# Fitting a nanobody to a TfoX N-terminal domain

The surface this nanobody covers is built from a short strand and several loops. A tryptophan, a proline, a phenylalanine and a few methionines offer nonpolar contact, while lysines and arginines add positive charge. The target is a TfoX N-terminal domain-containing protein from the Terrabacteria group.

Target sequence: MQWKKSPPQLIAAFEKAAPKDPRAVKRPMFGYPALFVNGNMFAGTYQDKVVVRLAEDDRATLLREKGAGPFEPMPGRAMKEYVVVPPALVAKPASLRAWIERGLSYALTLPPKKK

Starting nanobody: EVQLVESGGGVVQPGGSLRLSCAASGFTSGVFSMYWYRQAAGIERELIASISRTGKENYVDSVKGRFTISRDNSENTMYLQMNSLRAEDTGLYYCTALHETRVNPGEVEFDEYWGQGTLVTVSS

Backbone model:
Amino acid sequence: MQWKKSPPQLIAAFEKAAPKDPRAVKRPMFGYPALFVNGNMFAGTYQDKVVVRLAEDDRATLLREKGAGPFEPMPGRAMKEYVVVPPALVAKPASLRAWIERGLSYALTLPPKKK
Amino acid sequence: EVQLVESGGGVVQPGGSLRLSCAASGFTSGVFSMYWYRQAAGIERELIASISRTGKENYVDSVKGRFTISRDNSENTMYLQMNSLRAEDTGLYYCTALHETRVNPGEVEFDEYWGQGTLVTVSS
């Protein structure tokens, strides 16, 4: 996995879109900004992209958008349940916030992870 | 039981050197990537260096040329050689290990494990 710093503008947009829910915590993943609830990641940056973890129906919905795709940080290694948010939606603060909130809602249904 | 144990922290004068170690144990398969983070008082943890399974190194600008990350895959041990230390290098240094689990063909999950940290104090 090649690490390349996310653009400052992307980090700012991601952080502004973060849920205000006190259960959501910031913690790095892969050396990038990420959001967790009960030990489960639900959103983060990766290089020049924003990724979200989503339930199957929301995942199918987002994947129909042009520029969406499965999150595959390395060839042949797609991360289950994660979708790359299209750049056009990342550029719209209300849209980005809505998708991150859907990720939070999904992650709240998952079993808590230890540590 | 997965464990990461950092060692090698201590007190050093500006311009001095320290070598940190991170021993990883309890993994049933190879560790994908390993990372060093540091945390100064009152600041969020920051990534400072990483090394891939194949040995590809990455550094943030503030440590390039002064710090060297390396790993010994046969012992699942990572090192951080810190030279030309400065007061701003003071902090708690954490190692992390990213572990890959295949869940389907072409699909993986990653879990990131953290050590407890080792304290580095650069004091004039």

Residues are numbered sequentially along each chain, without an antibody numbering scheme. Every structure and binding outcome here comes from prediction, and none has been measured.

At the start, the nanobody's framework residues Tyr37, Leu47 and Trp114 together cover target Trp3, Pro28 and Gly31. Its third binding loop, CDR3, pairs with the backbone of target Ala78 and forms salt bridges to target Arg77 and Lys113. Each variant is made from and compared with the incumbent, the best design so far. All mutations are in the nanobody.

## Variant 1

Gly106 to His and Val108 to Leu alter two CDR3 residues that make backbone hydrogen bonds with target Ala78; the valine also rests against target Arg77. Predicted binding is much weaker. No reliable pose emerges, so new contacts cannot be assigned. Either side chain may disturb the backbone pairing.

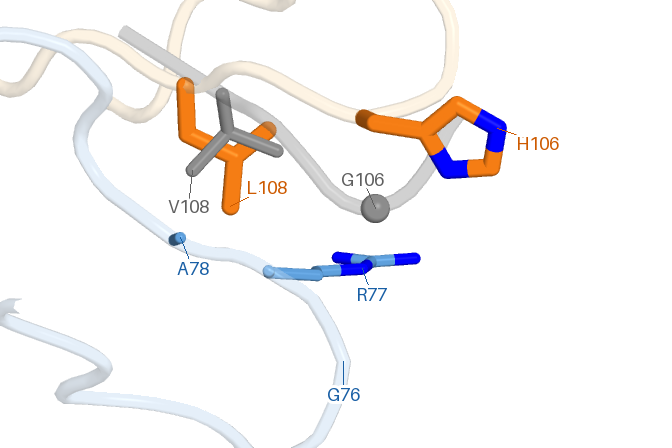
Gly106 to His and Val108 to Leu near target Gly76, Arg77 and Ala78, with old side chains gray, new ones orange and target residues blue. Dashes in these pictures mark polar contacts in a single prediction; a bond that most other predictions lack is treated as absent in the text.

## Variant 2

Asp111 to Trp replaces the CDR3 residue that forms a salt bridge with target Lys113. This one mutation leaves predicted binding far weaker and the nanobody's placement uncertain. The charge pair probably matters, although the bulk of the indole could also be responsible.

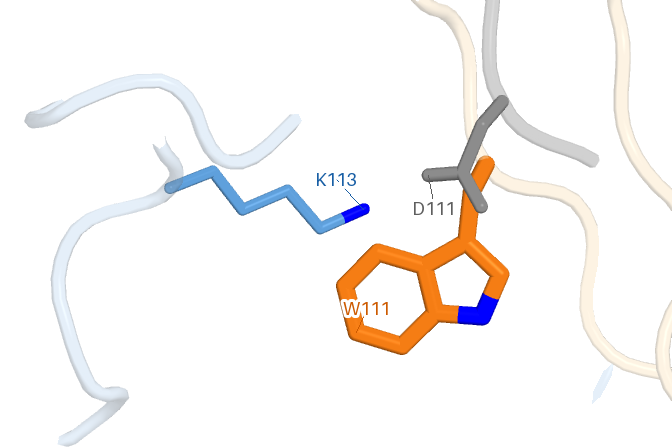
Asp111 to Trp beside target Lys113.

## Variant 3

Asn58 to Leu changes a CDR2 residue lying against target Trp3, and Val103 to Gln changes a CDR3 residue with no consistent contact. The pair gives much weaker predicted binding, with no trustworthy complex. Leucine would ordinarily suit an aromatic neighbour, and the old contacts do not explain the loss.

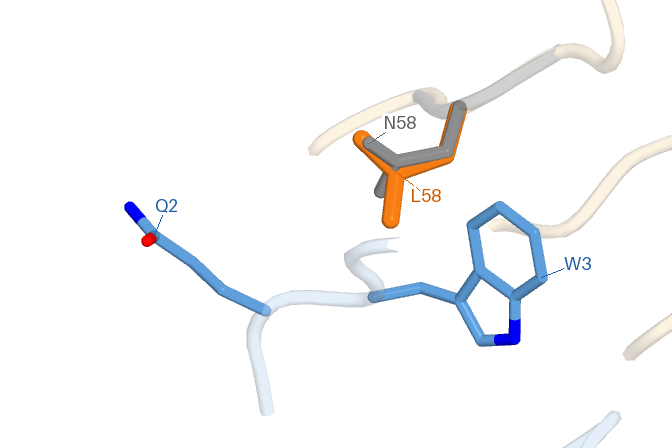
Asn58 to Leu near target Gln2 and Trp3, overlaid on the incumbent's pose.

## Variant 4

Tyr35 to Trp enlarges the CDR1 ring that meets target Phe30, while Lys56 to Asn alters a CDR2 residue that only grazes target Gln2. Predicted binding is far weaker, and the pose is unresolved. Since position 56 is peripheral, crowding at position 35 seems the likelier cause.

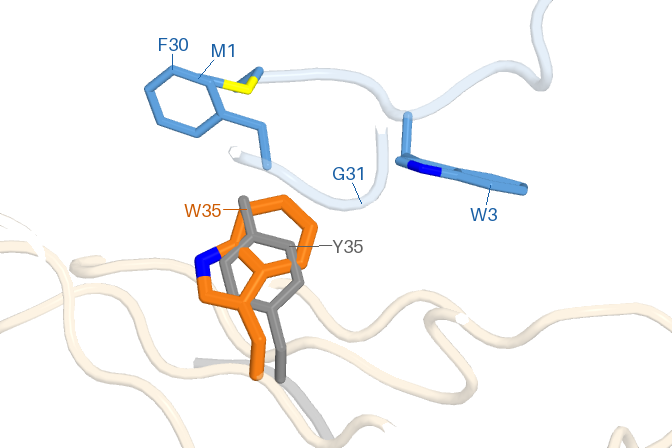
Tyr35 to Trp among target Met1, Trp3, Phe30 and Gly31.

## Variant 5

Asn58 to Met changes the contact with target Trp3, and Leu98 to Glu changes a CDR3 contact with target Phe30. The result is much weaker predicted binding without a dependable pose. Burying a carboxylate against a phenyl ring is costly, which makes Glu98 a plausible culprit, though it is not tested alone.

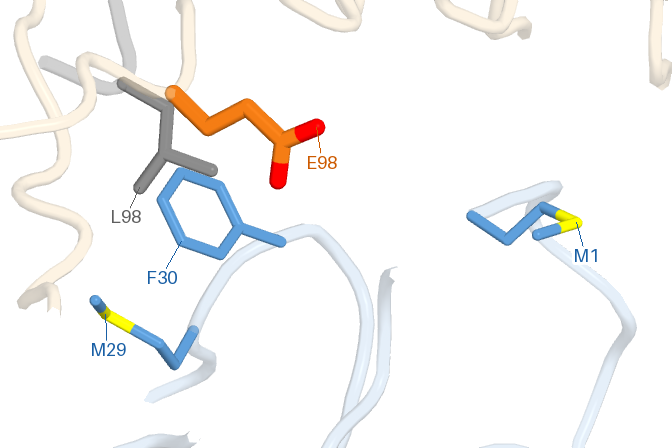
Leu98 to Glu near target Met1, Met29 and Phe30.

## Variant 6

Leu98 to Trp and Glu112 to Val replace CDR3 residues that lie against target Phe30 and Met29, respectively. Binding is predicted to be far weaker. The chains find no convincing arrangement. Position 98 may need both the size and the nonpolar character of leucine, or the loss of Glu112 may be to blame.

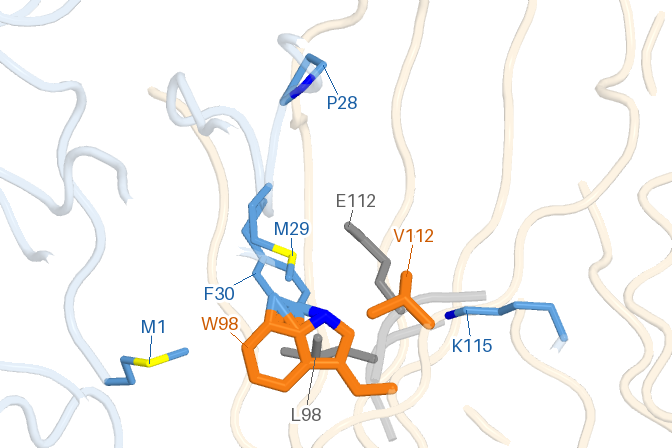
Leu98 to Trp and Glu112 to Val around target Pro28, Met29 and Phe30.

## Variant 7

Gly106 to Leu and Val108 to Thr return to the residues paired with the backbone of target Ala78, beside target Arg77. Predicted binding becomes much weaker, and no pose can be trusted. Glycine may permit a loop shape that other residues resist, while threonine keeps valine's shape but adds polarity.

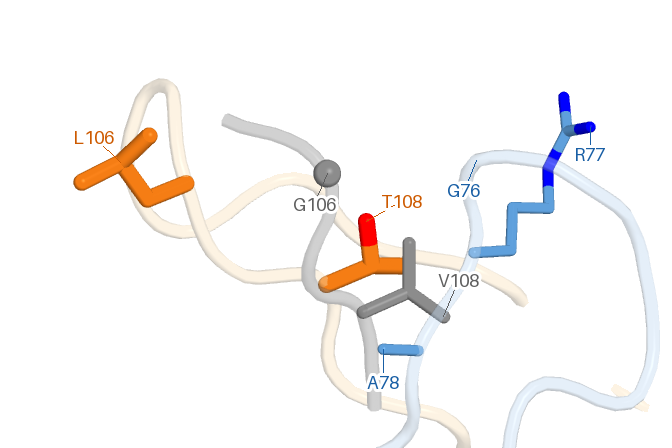
Gly106 to Leu and Val108 to Thr near target Gly76, Arg77 and Ala78, overlaid on the incumbent's pose.

## Variant 8

Glu107 to Tyr changes a CDR3 residue that only brushes target Gly76, Ala78 and Lys80. Predicted binding is stronger, and this variant becomes the incumbent. Tyr107 lies against target Ala78 and Lys80. Its ring probably gives the alanine methyl and the lysine's hydrocarbon stem a broader packing surface than glutamate can.

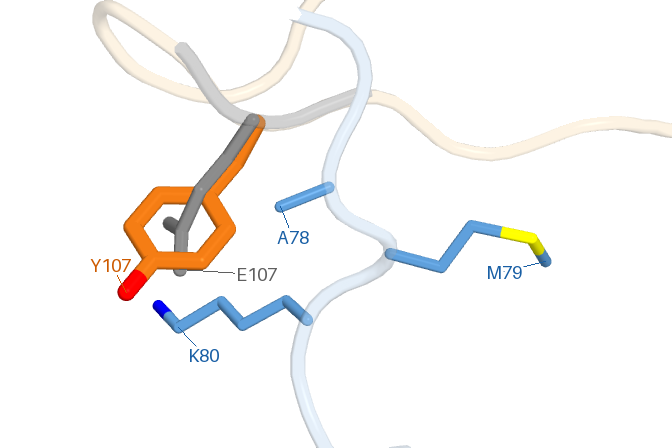
Glu107 to Tyr beside target Ala78, Met79 and Lys80.

## Variant 9

Gly106 to Ser accompanies Glu109 to Met. In this incumbent, the glycine lightly touches target Gly76 and Ala78, and the glutamate just reaches target Lys113. Predicted binding is much weaker, with no settled pose. Such light contacts explain little, but altered loop geometry or lost negative charge could contribute.

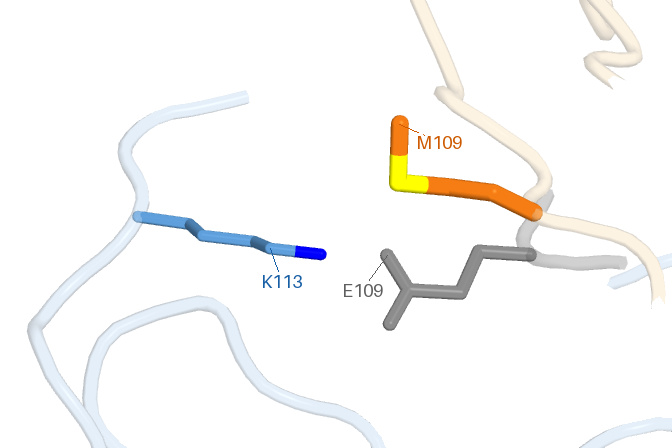
Glu109 to Met near target Lys113, overlaid on the incumbent's pose.

## Variant 10

Arg102 to Gly removes a CDR3 positive charge near target Arg77. Glu112 to Lys reverses the charge of a residue that touches target Met29 and hydrogen bonds to the backbone of target Phe30. Together they make predicted binding far weaker and the pose unreliable. Lysine cannot accept a hydrogen bond as glutamate does, and glycine may loosen the loop.

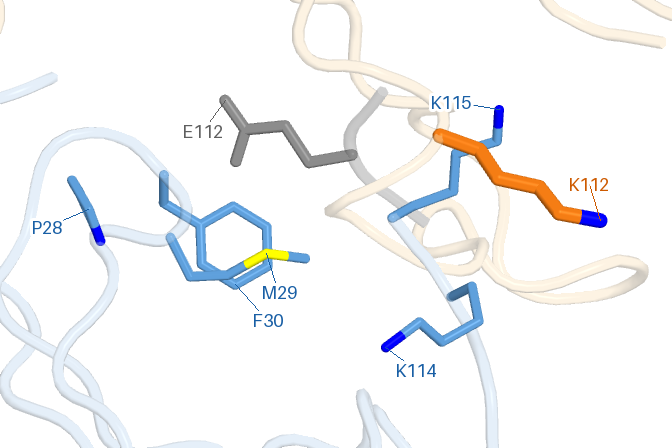
Glu112 to Lys near target Met29, Phe30, Lys114 and Lys115, overlaid on the incumbent's pose.

## Variant 11

Val108 to Tyr alone changes the residue that rests on target Arg77 and pairs with the backbone of target Ala78. Predicted binding is weaker, so valine stays. Tyr108 keeps both contacts and adds a backbone hydrogen bond to target Lys80, but nanobody Phe32 loses its packing against target Arg77. The larger ring may disturb its neighbours at a cost that exceeds the gain.

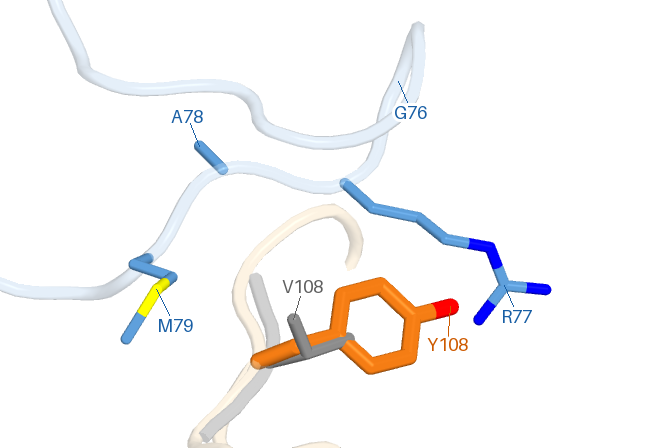
Val108 to Tyr alongside target Gly76, Arg77, Ala78 and Met79.

## Variant 12

Lys56 to Ser alters a residue that now has no consistent contact, and Asn104 to Asp alters a CDR3 residue at the edge of target Lys80. Stronger predicted binding makes this the incumbent, with both mutations joining Tyr107.

Asp104 forms a salt bridge with target Lys80, while Ser56 finds no regular partner. The new charge pair is the likelier explanation, although removing a lysine may also help against a positively charged surface.

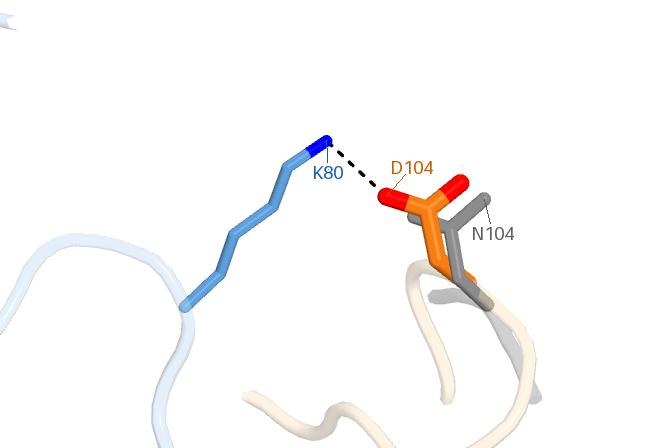
Asn104 to Asp beside target Lys80.

## Variant 13

Tyr35 to Met replaces the ring against target Phe30, and Asn58 to Val replaces a residue now only skimming target Met1 and Trp3. Binding is predicted to be stronger, and both mutations are carried forward.

Met35 keeps the contact with target Phe30, and Val58 settles against target Trp3. Elsewhere, nanobody Phe110 stops packing against target Phe30, as does nanobody Glu112 against target Met29. Flexible methionine may fit where larger rings are cramped, and valine may improve the contact with the indole, but their contributions cannot be separated.

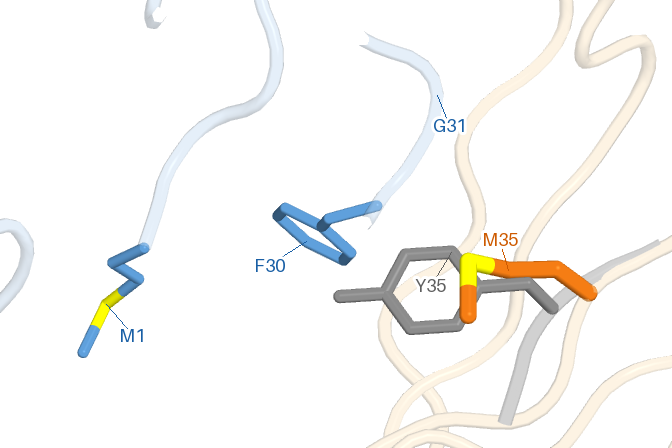
Tyr35 to Met near target Met1, Phe30 and Gly31.

## Variant 14

Val58 to Asp changes the residue against target Trp3, and Asp104 to Gln neutralizes the partner of target Lys80. Predicted binding is essentially unchanged, and the incumbent stays. Asp58 still lies against target Trp3 and adds a hydrogen bond to its backbone, while Gln104 hydrogen bonds to target Lys80. Both exchanges may be neutral, or a gain at one may offset a loss at the other.

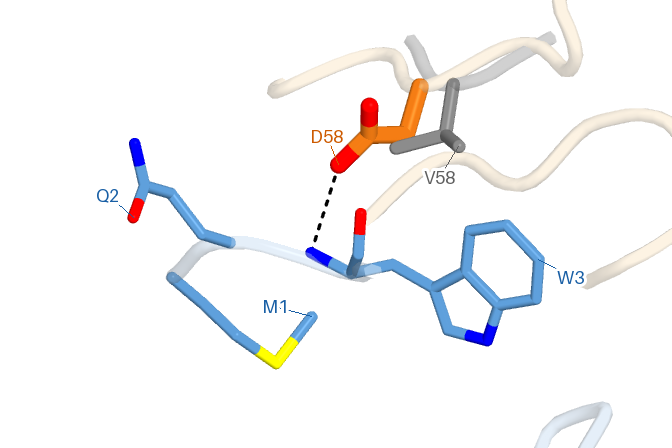
Val58 to Asp beside target Met1, Gln2 and Trp3.

## Variant 15

Tyr107 to His changes the ring against target Ala78 and Lys80, and Phe110 to Arg changes the one against target Met74 and Met79. Predicted binding is far weaker, with no credible placement. Arginine probably suits the methionines poorly and brings positive charge toward target Arg77, though the smaller ring at 107 may also cost packing.

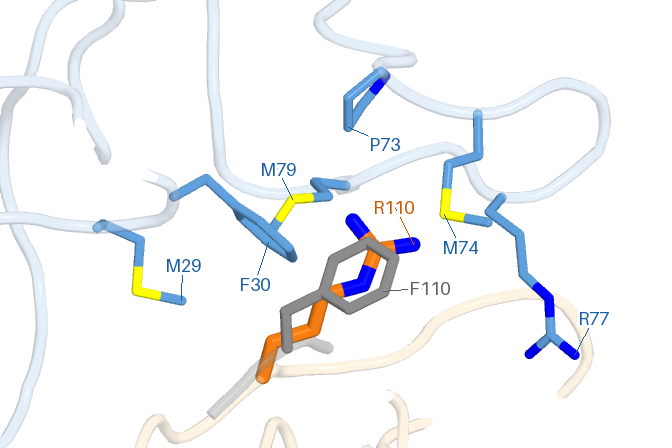
Phe110 to Arg among target Phe30, Met74, Arg77 and Met79.

## Variant 16

Val31 to Ser alters a CDR1 residue without a regular contact, and Arg102 to Glu reverses the charge near target Arg77. The outcome is weaker predicted binding. Neither new residue engages the target consistently, so relieving the apparent repulsion yields no salt bridge. Nanobody Phe110 gains contact with target Met1 while nanobody Phe32 loses target Met74, suggesting an indirect shift in packing.

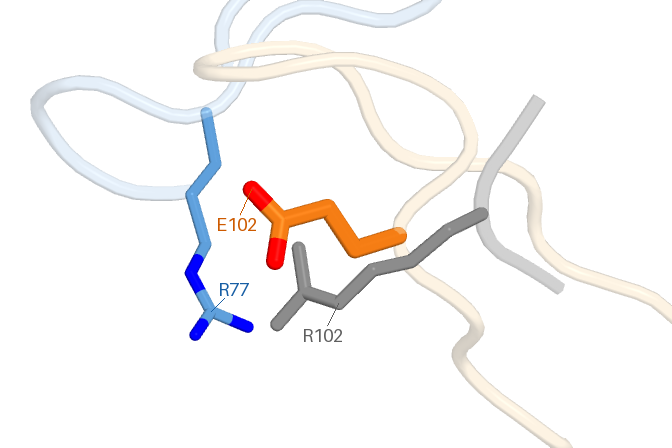
Arg102 to Glu near target Arg77.

## Variant 17

Arg102 to Asp puts an acid at the position near target Arg77, and Val108 to Phe enlarges the residue contacting target Arg77 and Ala78. Predicted binding is much weaker, and the pose is indeterminate. The penalties seen with similar mutations in variants 11 and 16 may be combining here.

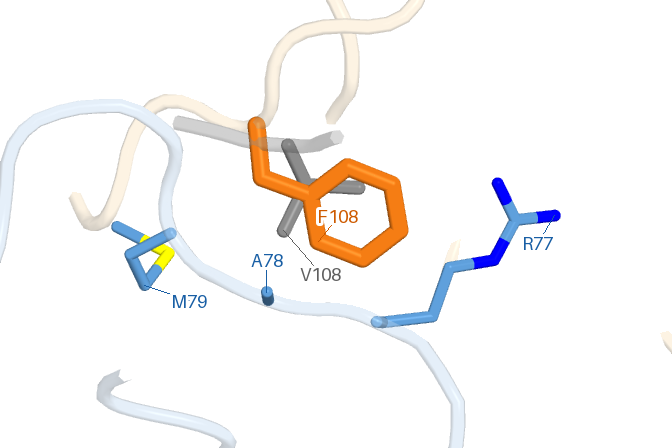
Val108 to Phe beside target Arg77, Ala78 and Met79.

## Variant 18

Glu100 to Tyr replaces a CDR3 residue that both lies against target Arg77 and forms a salt bridge with it. Val108 to Glu puts an acid at the position contacting target Arg77 and Ala78. This exchange gives far weaker predicted binding and no reliable complex. An acid at 108 apparently cannot substitute for one at 100, and it may be harmful in itself.

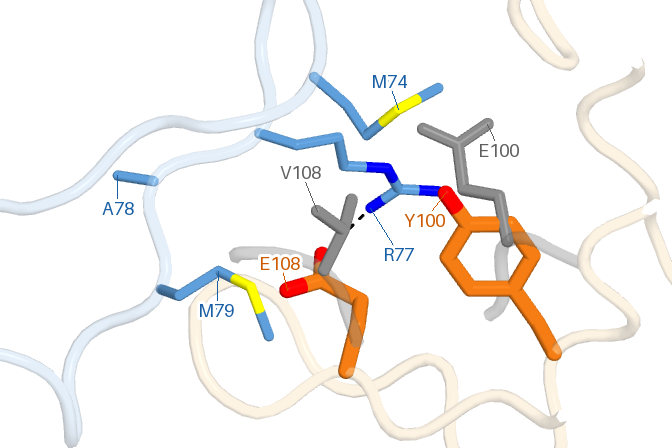
Glu100 to Tyr and Val108 to Glu around target Met74, Arg77, Ala78 and Met79.

## Variant 19

Val108 to Ile adds one carbon beside target Arg77 and Ala78, and Glu112 to Trp replaces the residue hydrogen bonded to the backbone of target Phe30. Predicted binding is much weaker, and the placement is uncertain. Tryptophan is the more drastic change and the likelier cause, but isoleucine cannot be cleared.

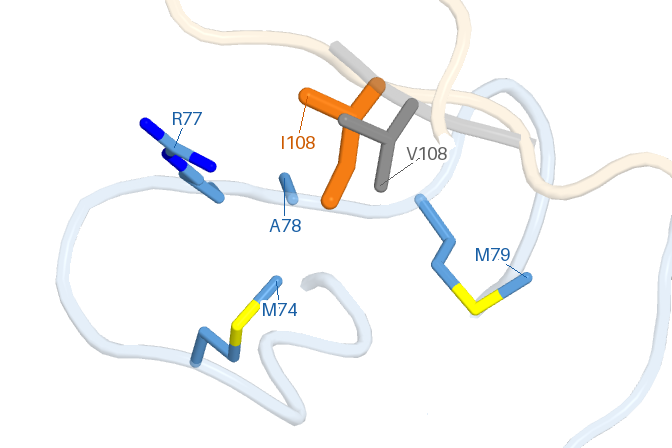
Val108 to Ile near target Met74, Arg77, Ala78 and Met79.

## The final design

Variant 13 is the best overall, with much stronger predicted binding than the starting nanobody and a confidently modelled interface. It carries Tyr35 to Met, Lys56 to Ser, Asn58 to Val, Asn104 to Asp and Glu107 to Tyr.

Final nanobody: EVQLVESGGGVVQPGGSLRLSCAASGFTSGVFSMMWYRQAAGIERELIASISRTGSEVYVDSVKGRFTISRDNSENTMYLQMNSLRAEDTGLYYCTALHETRVDPGYVEFDEYWGQGTLVTVSS

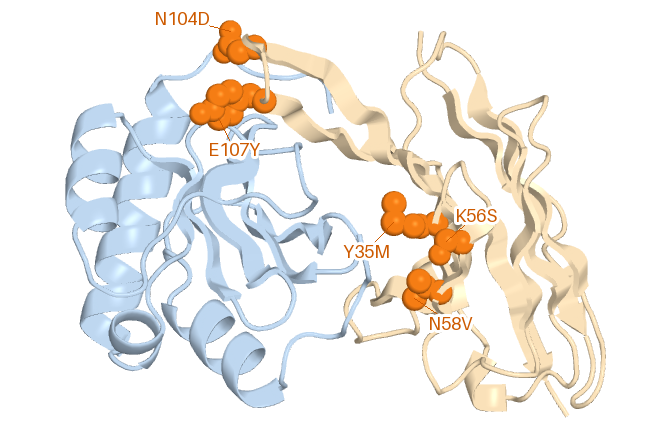
The whole final complex, with the target pale blue, the nanobody pale orange and side chains that differ from the start as orange spheres.

## What this target wants from a binder

The predictions favor nonpolar side chains of moderate size around target Phe30, supplied by nanobody Met35 and Leu98. Framework Tyr37, Leu47, Val60 and Trp114 extend the cover over target Trp3, Pro28 and Gly31, while nanobody Phe32 and Phe110 meet target Met74. Nanobody position 58 accommodates valine or aspartate against target Trp3.

Along target Arg77 to Lys80, the favored CDR3 keeps Gly106 and compact Val108 paired with the backbone of target Ala78. Between them sits Tyr107, the only mutation shown to strengthen predicted binding by itself.

Acids are favored opposite the target's basic residues: nanobody Glu44 with target Lys26, Glu100 with target Arg77, Asp104 with target Lys80, and Glu109 and Asp111 with target Lys113. A neutral hydrogen-bonding residue may also serve at 104. Nanobody Glu112 holds the backbone of target Phe30.

The clearest mutations to avoid are Asp111 to Trp and Val108 to Tyr, each of which weakens predicted binding alone. Paired mutations argue less directly against tryptophan at nanobody position 35 and against replacing Leu98, Glu100, Gly106, Phe110 or Glu112. The predictions also favor keeping nanobody Arg102 despite its nearness to target Arg77, so an added acid appears most useful where it can actually reach a partner.